Designing a small binder for a ketosteroid isomerase-like protein

How can a small protein grip a surface that mixes exposed backbone, oily side chains and charged groups? This ketosteroid isomerase-like protein from Actinomycetes offers a loop, a neighbouring helix and a C-terminal strand, and a binder must satisfy their hydrogen bonds while fitting the spaces between them. All structures and binding effects here are computed, not measured, and may be mistaken.

Target sequence: MPSNDVQELLDRAAITDTLYRIARAMDSKDWDLLAAGYTEDAQGDYVNAAASGRTEIVEGTRAFLGSLDATHHAVHNIEVSIDGDVATTHATMTAQHVRGGEQFLLGGTYDDTFRRTEQGWQISNRRIRGLWSTGDPAVLTVPVS

Starting binder, a 94-residue minibinder: MEAELKRLSENEAVLEVRIRMPRQLFRLAMKLKKLGKKWKGKADAKFYQLADPEKPEVTGDITVKAKSVEEAEEILREILEEIEEIVEELEALN

Computed backbone of the complex, before any changes:
């Protein structure tokens, strides 16, 4: 059995990998992979939206990002705190959105709560806050219907 | 919510809407998508969301062509009532 110190290092790596995998899921438009990062009952508190449950998180994210030509979600400055089967993270992020050769960038923070589950570490709560933005906001005018 | 009903011709009208919805933008978008599907065949509903942190809104153009412009407007007023119900429900969550 790994020591408590070794287990904490393994957990930090897994939590960090989950953050990166969620970013990749968004940028590759892999909605099943995105869903795998969240608990079924996960809550989202986003810049322009609240979401209750994994289905609403994934459907909302797909509606917002799915029609863009490209996105790039970079997650940085990750701080992890682990208490048993629950963890919290604070990170900064830059989300680049591209449409028709134009771009819109959002810089902000992720404050996430994770739970250890049979599927690994999953987000049970994500809070996104915007710190700055630049570029053409018309890029983010996306079709609903 | 801002809404405007305009006649386009003797048998066609459009409803233009602009809905500012902090905190509930995803739910608004999803409910309006379902509304557009409900009315497919009677109305051409085009909704767009803008997720700018400073201007969280949905805009929409709903066009109806009918036997007369009066009939088109009657259909659009029914659609507007459904939109108003959605907006009221979501605003109560804020």
């Amino acid at each position: 059995m790994p020591s408590n110190d070794v287990q904490e290092l393994l957990d930090r790596a897994a939590i960090t990998d989950t953050l990166y995998r969620i970013a990749r899921a968004m940028d590759s438009k892999d909605w099943d992979l995105l869903a795998a990062g969240y608990t079924e009952d996960a809550q989202g508190d986003y810049v322009n939206a609240a979401a209750s449950g994994r289905t609403e998180i994934v459907e909302g994210t797909r509606a917002f990002l799915g029609s863009l030509d490209a996105t790039h979600h970079a997650v940085h400055n990750i701080e992890v705190s682990i208490d048993g089967d629950v963890a919290t993270t604070h990170a900064t992020m830059t989300a680049q959105h591209v449409r028709g050769g134009e771009q819109f960038l959002l810089g902000g923070t992720y404050d996430d709560t994770f739970r250890r589950t049979e599927q690994g570490w999953q987000i049970s709560n994500r809070r996104i806050r915007g710190l700055w933005s630049t570029g053409d906001p018309a890029v983010l005018t996306v079709p609903v219907s | 919510m801002e809404a405007e009903l305009k006649r386009l011709s003797e048998n066609e009208a459009v409803l233009e809407v602009r809905i500012r919805m902090p905190r509930q933008l995803f739910r608004l978008a999803m409910k309006l998508k379902k509304l557009g599907k409900k009315w497919k065949g009677k109305a051409d509903a085009k909704f767009y969301q803008l997720a700018d942190p400073e201007k969280p809104e949905v805009t929409g153009d709903i066009t109806v062509k009918a036997k007369s412009v009066e009939e088109a407007e009657e259909i659009l007023r029914e659609i507007l009532e459904e939109i108003e119900e959605i907006v009221e429900e979501l605003e109560a969550l804020n």

Each step makes substitutions in the binder and is compared with the current lead, initially the starting design.

1. Q: How would F26L+Q49Y change predicted engagement with the target? A: It weakens it, leaving no reliable pose. In the starting binder, F26 on helix 1 rests against target Y46, A49 and G60. Binder Q49, on strand 3, pairs its backbone with target V142 and contacts V142 and V144. Leucine may underfill one space, or tyrosine may crowd the other.

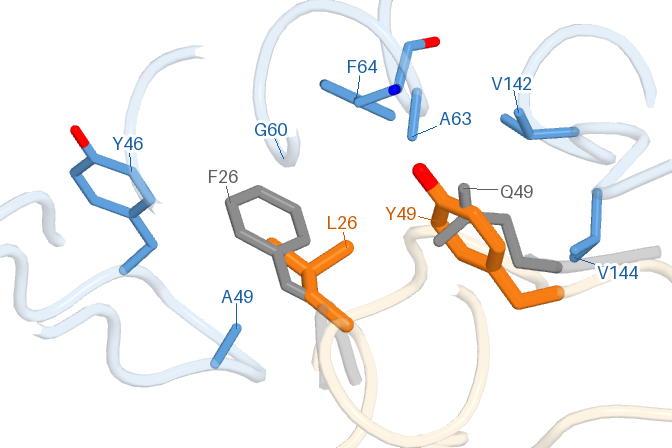
F26L+Q49Y near target Y46, G60, F64 and V142, with old side chains gray, new ones orange and target residues blue. Throughout, dashed lines are the polar contacts of just the one model drawn; the description keeps to bonds found in a majority of the models.

2. Q: Is F26W likely to make the binder stickier? A: Yes, it is predicted to be far stickier, and it becomes the current lead. Tryptophan keeps the contacts with target Y46, A49 and G60 and adds target A51, I57 and T61. Glycine has no side chain, so G60 plausibly leaves a hollow that the broader ring fills better. The gain comes despite binder R23 losing its backbone hydrogen bond to target N48.

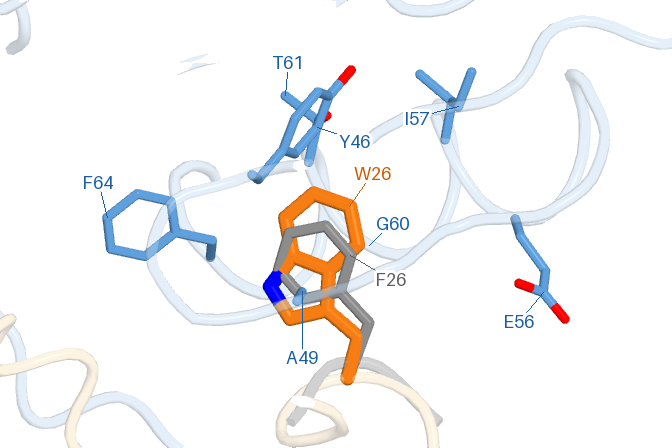
F26W with target Y46, A49, I57, G60 and T61.

3. Q: Claim: R23Y+L25F is a better predicted binder than the current lead. Agree or disagree? A: Disagree; it is far worse, with no dependable placement on the target. Binder R23, in a loop, forms a salt bridge with target D45 and a backbone hydrogen bond with A50, while lying near the target's positive R129. Binder L25, on helix 1, leans on target N48 and bonds to its backbone. Either new ring could disturb this close approach.

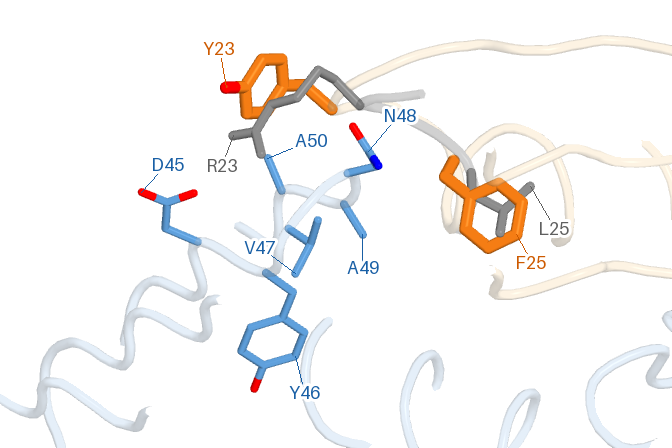
R23Y+L25F beside target D45, N48 and A50.

4. Q: What does R23H+L50I do to computed engagement? A: It leaves it about unchanged, and the lead stays. Histidine keeps the backbone bond to target A50 but gives up both the attraction to D45 and the like-charge approach to R129, changes that may offset each other. On binder strand 3, isoleucine retains leucine's contact with target T141 but loses L140. Binder W26 trades target A51 for F64.

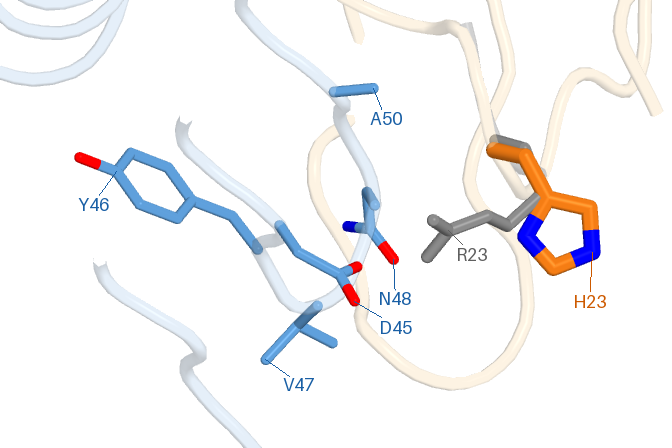
R23H near target D45, N48 and A50.

5. Q: Should we expect Q24V+K46R to be stickier? A: No, it is likely less sticky. Binder loop residue Q24 only grazes target N48 and A50, whereas valine gains a backbone hydrogen bond with N48. At position 46 on binder strand 3, lysine and arginine alike just brush target S145. These contacts do not explain the decline.

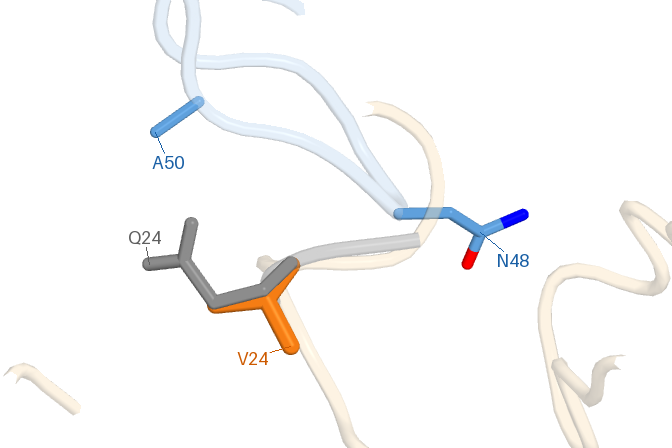
Q24V beside target N48 and A50.

6. Q: Claim: F47L+A51F binds better than the lead in the prediction. Agree or disagree? A: Disagree; it binds worse. On binder strand 3, L47 preserves phenylalanine's packing and backbone pairing with target V144. In the following loop, F51 keeps alanine's contact with target F64 and backbone bond to L140, adds packing against L140 and V142, and loses a hydrogen bond to N48. Binder A29, Q49 and L50 lose their packing against target V144, V142 and L140, respectively. The added ring may displace its neighbours, though the smaller L47 could also contribute.

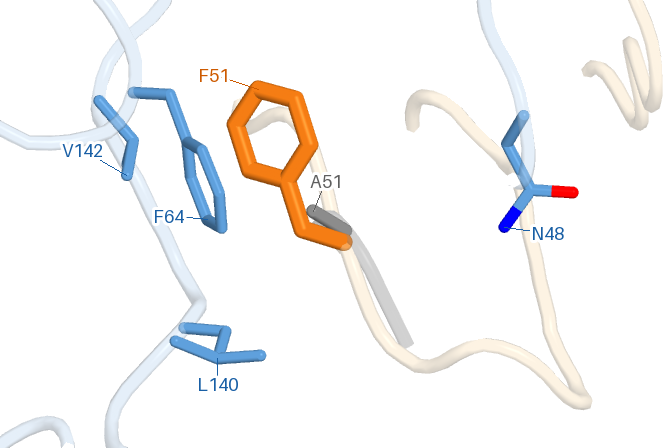
A51F among target N48, F64, L140 and V142.

7. Q: How would R23F alter modelled engagement? A: It weakens it greatly. Phenylalanine bonds through its backbone to target N48 as well as A50, but the D45 salt bridge disappears and binder L25 stops packing on target N48. Histidine also lacks that bridge in step 4, so its loss alone is an incomplete explanation. A six-membered aromatic ring may simply suit this charged neighbourhood poorly.

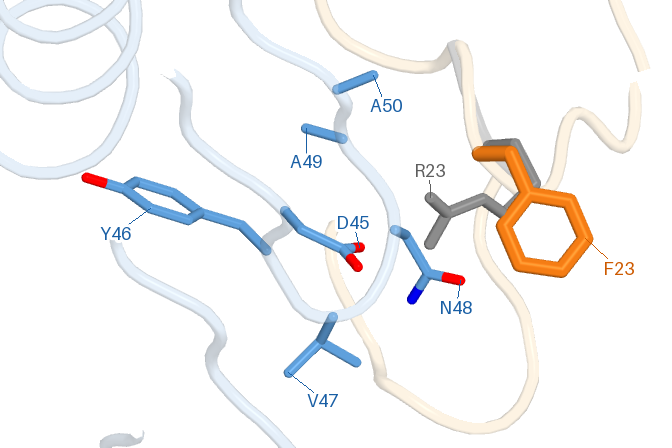
R23F near target D45, N48 and A50.

8. Q: Is R23A+Q49N likely to increase stickiness? A: No, the prediction is far less sticky, and no pose can be trusted. Alanine removes the side chain that reaches target D45. Asparagine shortens the one lying against target V142 and V144, bringing a polar amide closer to the paired backbones. Either could be costly, and this step cannot separate them.

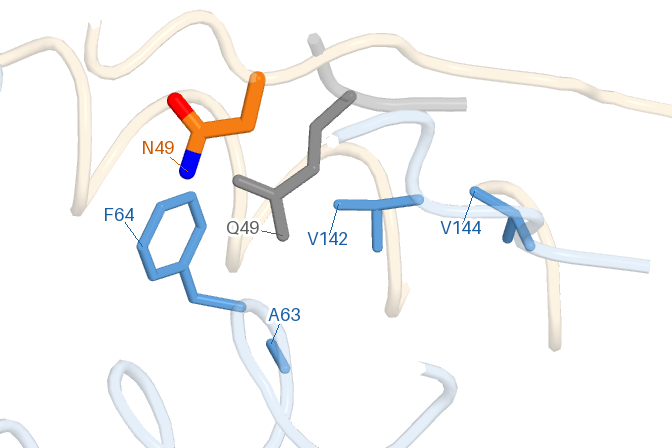
Q49N with target A63, F64, V142 and V144.

9. Q: Claim: L25Y improves predicted binding. Agree or disagree? A: Disagree; it is far worse, and the binder has no credible docked position. Binder L25 both packs against target N48 and shares a backbone hydrogen bond with it. A rigid ring may not fit at such close range, which would also be consistent with L25F in step 3.

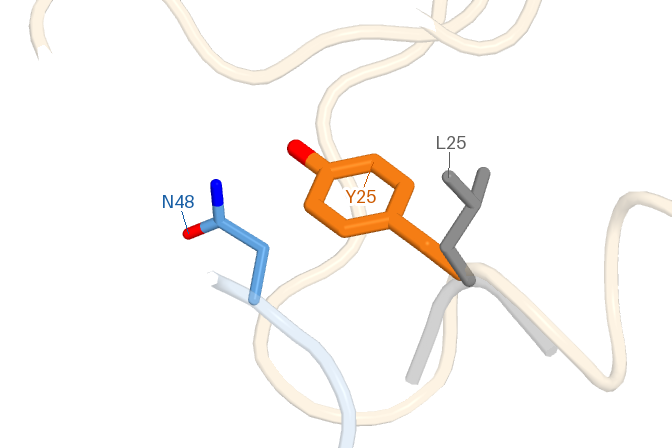
L25Y beside target N48.

10. Q: How does Y48M+Q49M affect predicted engagement? A: It strengthens it, and this pair joins W26 in the current lead. Binder M48 covers the same target residues as tyrosine: T141, V142 and P143. Binder M49 keeps its packing and backbone bond with target V142 and exchanges V144 for F64, while binder W26 moves from target A51 to F64. A flexible, nonpolar chain plausibly suits this oily junction of helix and strand, but neither methionine can be credited alone.

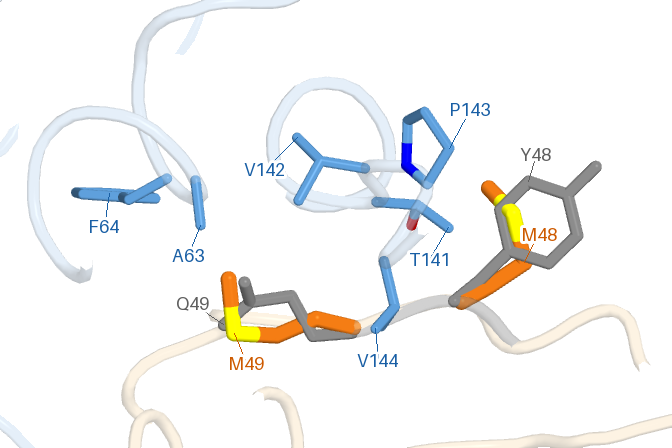
Y48M+Q49M with target F64, T141, V142, P143 and V144.

11. Q: Is R27Q+P53D expected to make the binder stickier? A: No, it is likely much less sticky. Binder R27, on helix 1, forms a salt bridge with target E56, hydrogen-bonds to S52 and packs on A50 and E56. Glutamine manages only a bond to the A50 backbone. In the binder loop, D53 gains a hydrogen bond to target N48 but loses proline's packing on F104. Binder W26 and M49 also leave target F64, and binder L25 stops packing on target N48. Lost charge pairing and lost loop rigidity are both plausible causes.

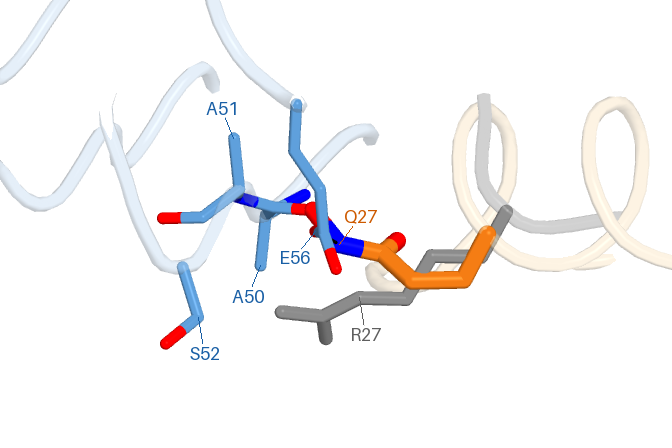
R27Q near target A50, S52 and E56.

12. Q: Claim: M49Y is a stronger computed binder than the lead. Agree or disagree? A: Disagree; it is far weaker. Tyrosine keeps the backbone bond with target V142 but loses methionine's packing on F64 and V142. Binder W26 loses target F64 too, and binder R27 loses target A50 and S52. New contacts from binder W26 to target A51 and binder P53 to target L106 do not compensate. The junction seems to accept a long, pliable chain more readily than a ring, which fits step 1 as well.

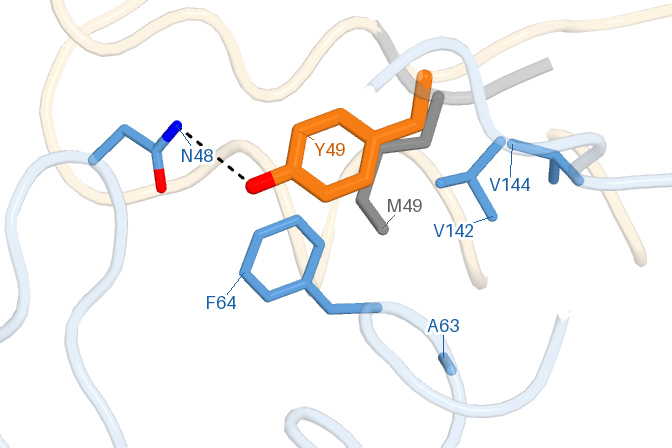
M49Y with target A63, F64, V142 and V144.

13. Q: How would M21F+F47I change engagement in the model? A: It weakens it. Binder loop position 21 makes only glancing contact with target N48, before and after. Binder I47 retains packing and backbone pairing with target V144, and adds packing and a hydrogen bond to S145. The contacts offer no clear reason for the decline, although steps 6 and 13 both remove the F47 ring.

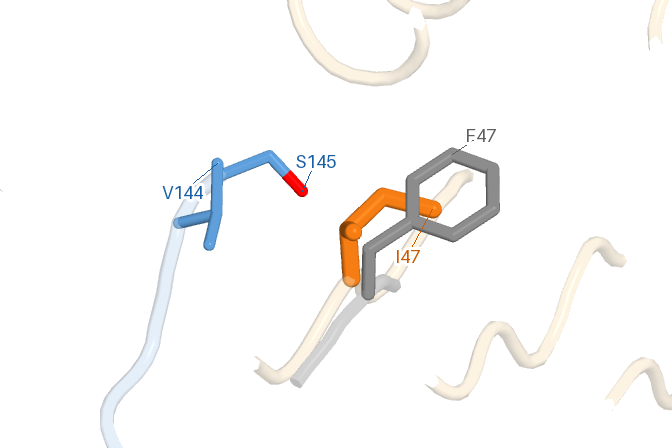
F47I beside target V144 and S145.

14. Q: Is A51Y likely to be stickier? A: No, it is predicted to be less sticky. Tyrosine keeps alanine's contacts with target F64 and L140, adds packing on V47 and A49, and bonds to the V47 backbone. Other contacts reshuffle: binder R23 and P53 gain bonds to target N48, but binder L25 loses its packing there, binder W26 trades target F64 for A51, and binder R27 loses target S52. As with F51, a large ring appears to gain contacts at its neighbours' expense.

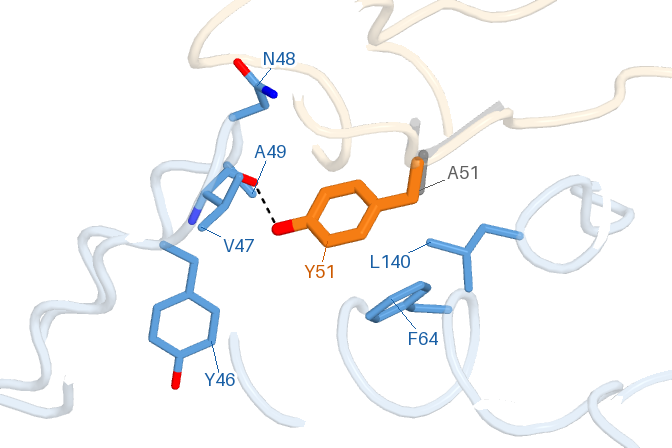
A51Y among target V47, A49, F64 and L140.

15. Q: Claim: L50K+V69A is predicted to bind better than the lead. Agree or disagree? A: Agree, it binds better, and both substitutions are carried forward. Binder L50 packs on target T141, whereas lysine only skims L140 and T141. Position 69, on binder helix 2, has no lasting target contact in either form. Binder P53 gains a backbone hydrogen bond to target N48. A small adjustment of the binder's shape might help, but the contacts do not establish why or which substitution matters.

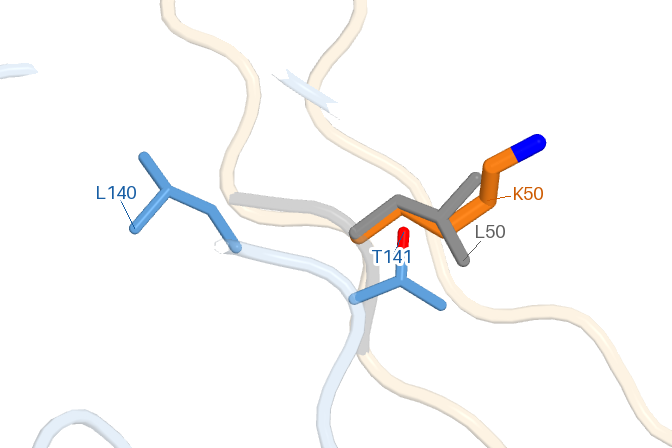
L50K beside target L140 and T141.

16. Q: What does R27M+F47N do to predicted engagement? A: It weakens it greatly, leaving the bound arrangement uncertain. Methionine cannot reproduce binder R27's salt bridge with target E56 or its hydrogen bond to S52. Asparagine puts a small polar group where binder F47 covers the oily target V144. Either mismatch could be responsible, and the lead stays.

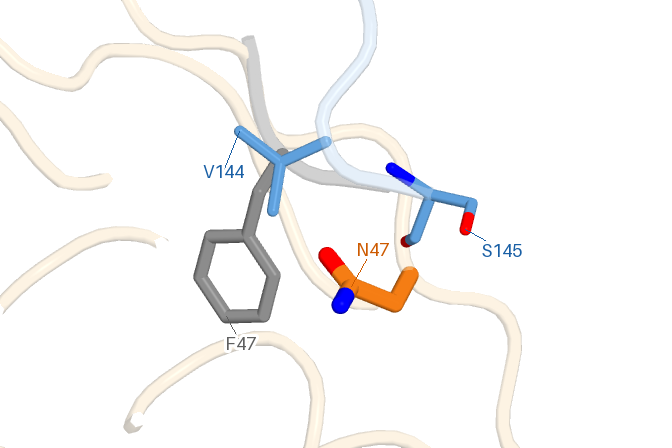
F47N near target V144 and S145, with the variant laid onto the earlier design's pose.

The best design comes from step 15 and carries F26W+Y48M+Q49M+L50K+V69A. It is predicted to bind far better than the start, with a confidently modelled interface.

Final binder: MEAELKRLSENEAVLEVRIRMPRQLWRLAMKLKKLGKKWKGKADAKFMMKADPEKPEVTGDITVKAKSAEEAEEILREILEEIEEIVEELEALN

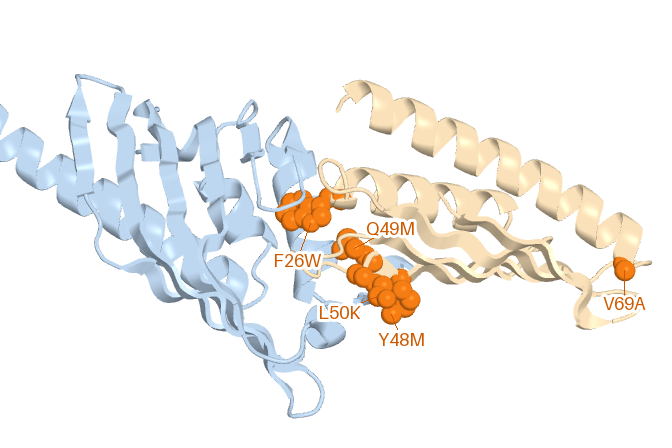
The final complex, with the target pale blue, the binder pale orange and side chains that differ from the start as orange spheres.

What does this target want? The predictions favor a broad tryptophan at binder position 26, against target Y46, A49, G60, T61 and F64. They favor a paired strand, with binder F47, M49 and A51 bonding to the backbones of target V144, V142 and L140. Flexible methionines at binder positions 48 and 49 do well together, the first along target T141 to P143 and the second reaching A63 and F64. Binder position 50 needs no close hydrophobic packing, and 51 is best kept small.

The predictions also favor keeping leucine at binder position 25 beside target N48, and arginine or perhaps histidine at 23, although the final model shows only R23's backbone bond to target A50. Binder R27 opposite target E56, F47 against V144 and P53 against F104 look worth preserving, but each is changed only alongside another substitution. Avoid six-membered aromatic rings at binder positions 23, 25, 49 and 51, and judge any new contact by what the neighbouring residues give up for it.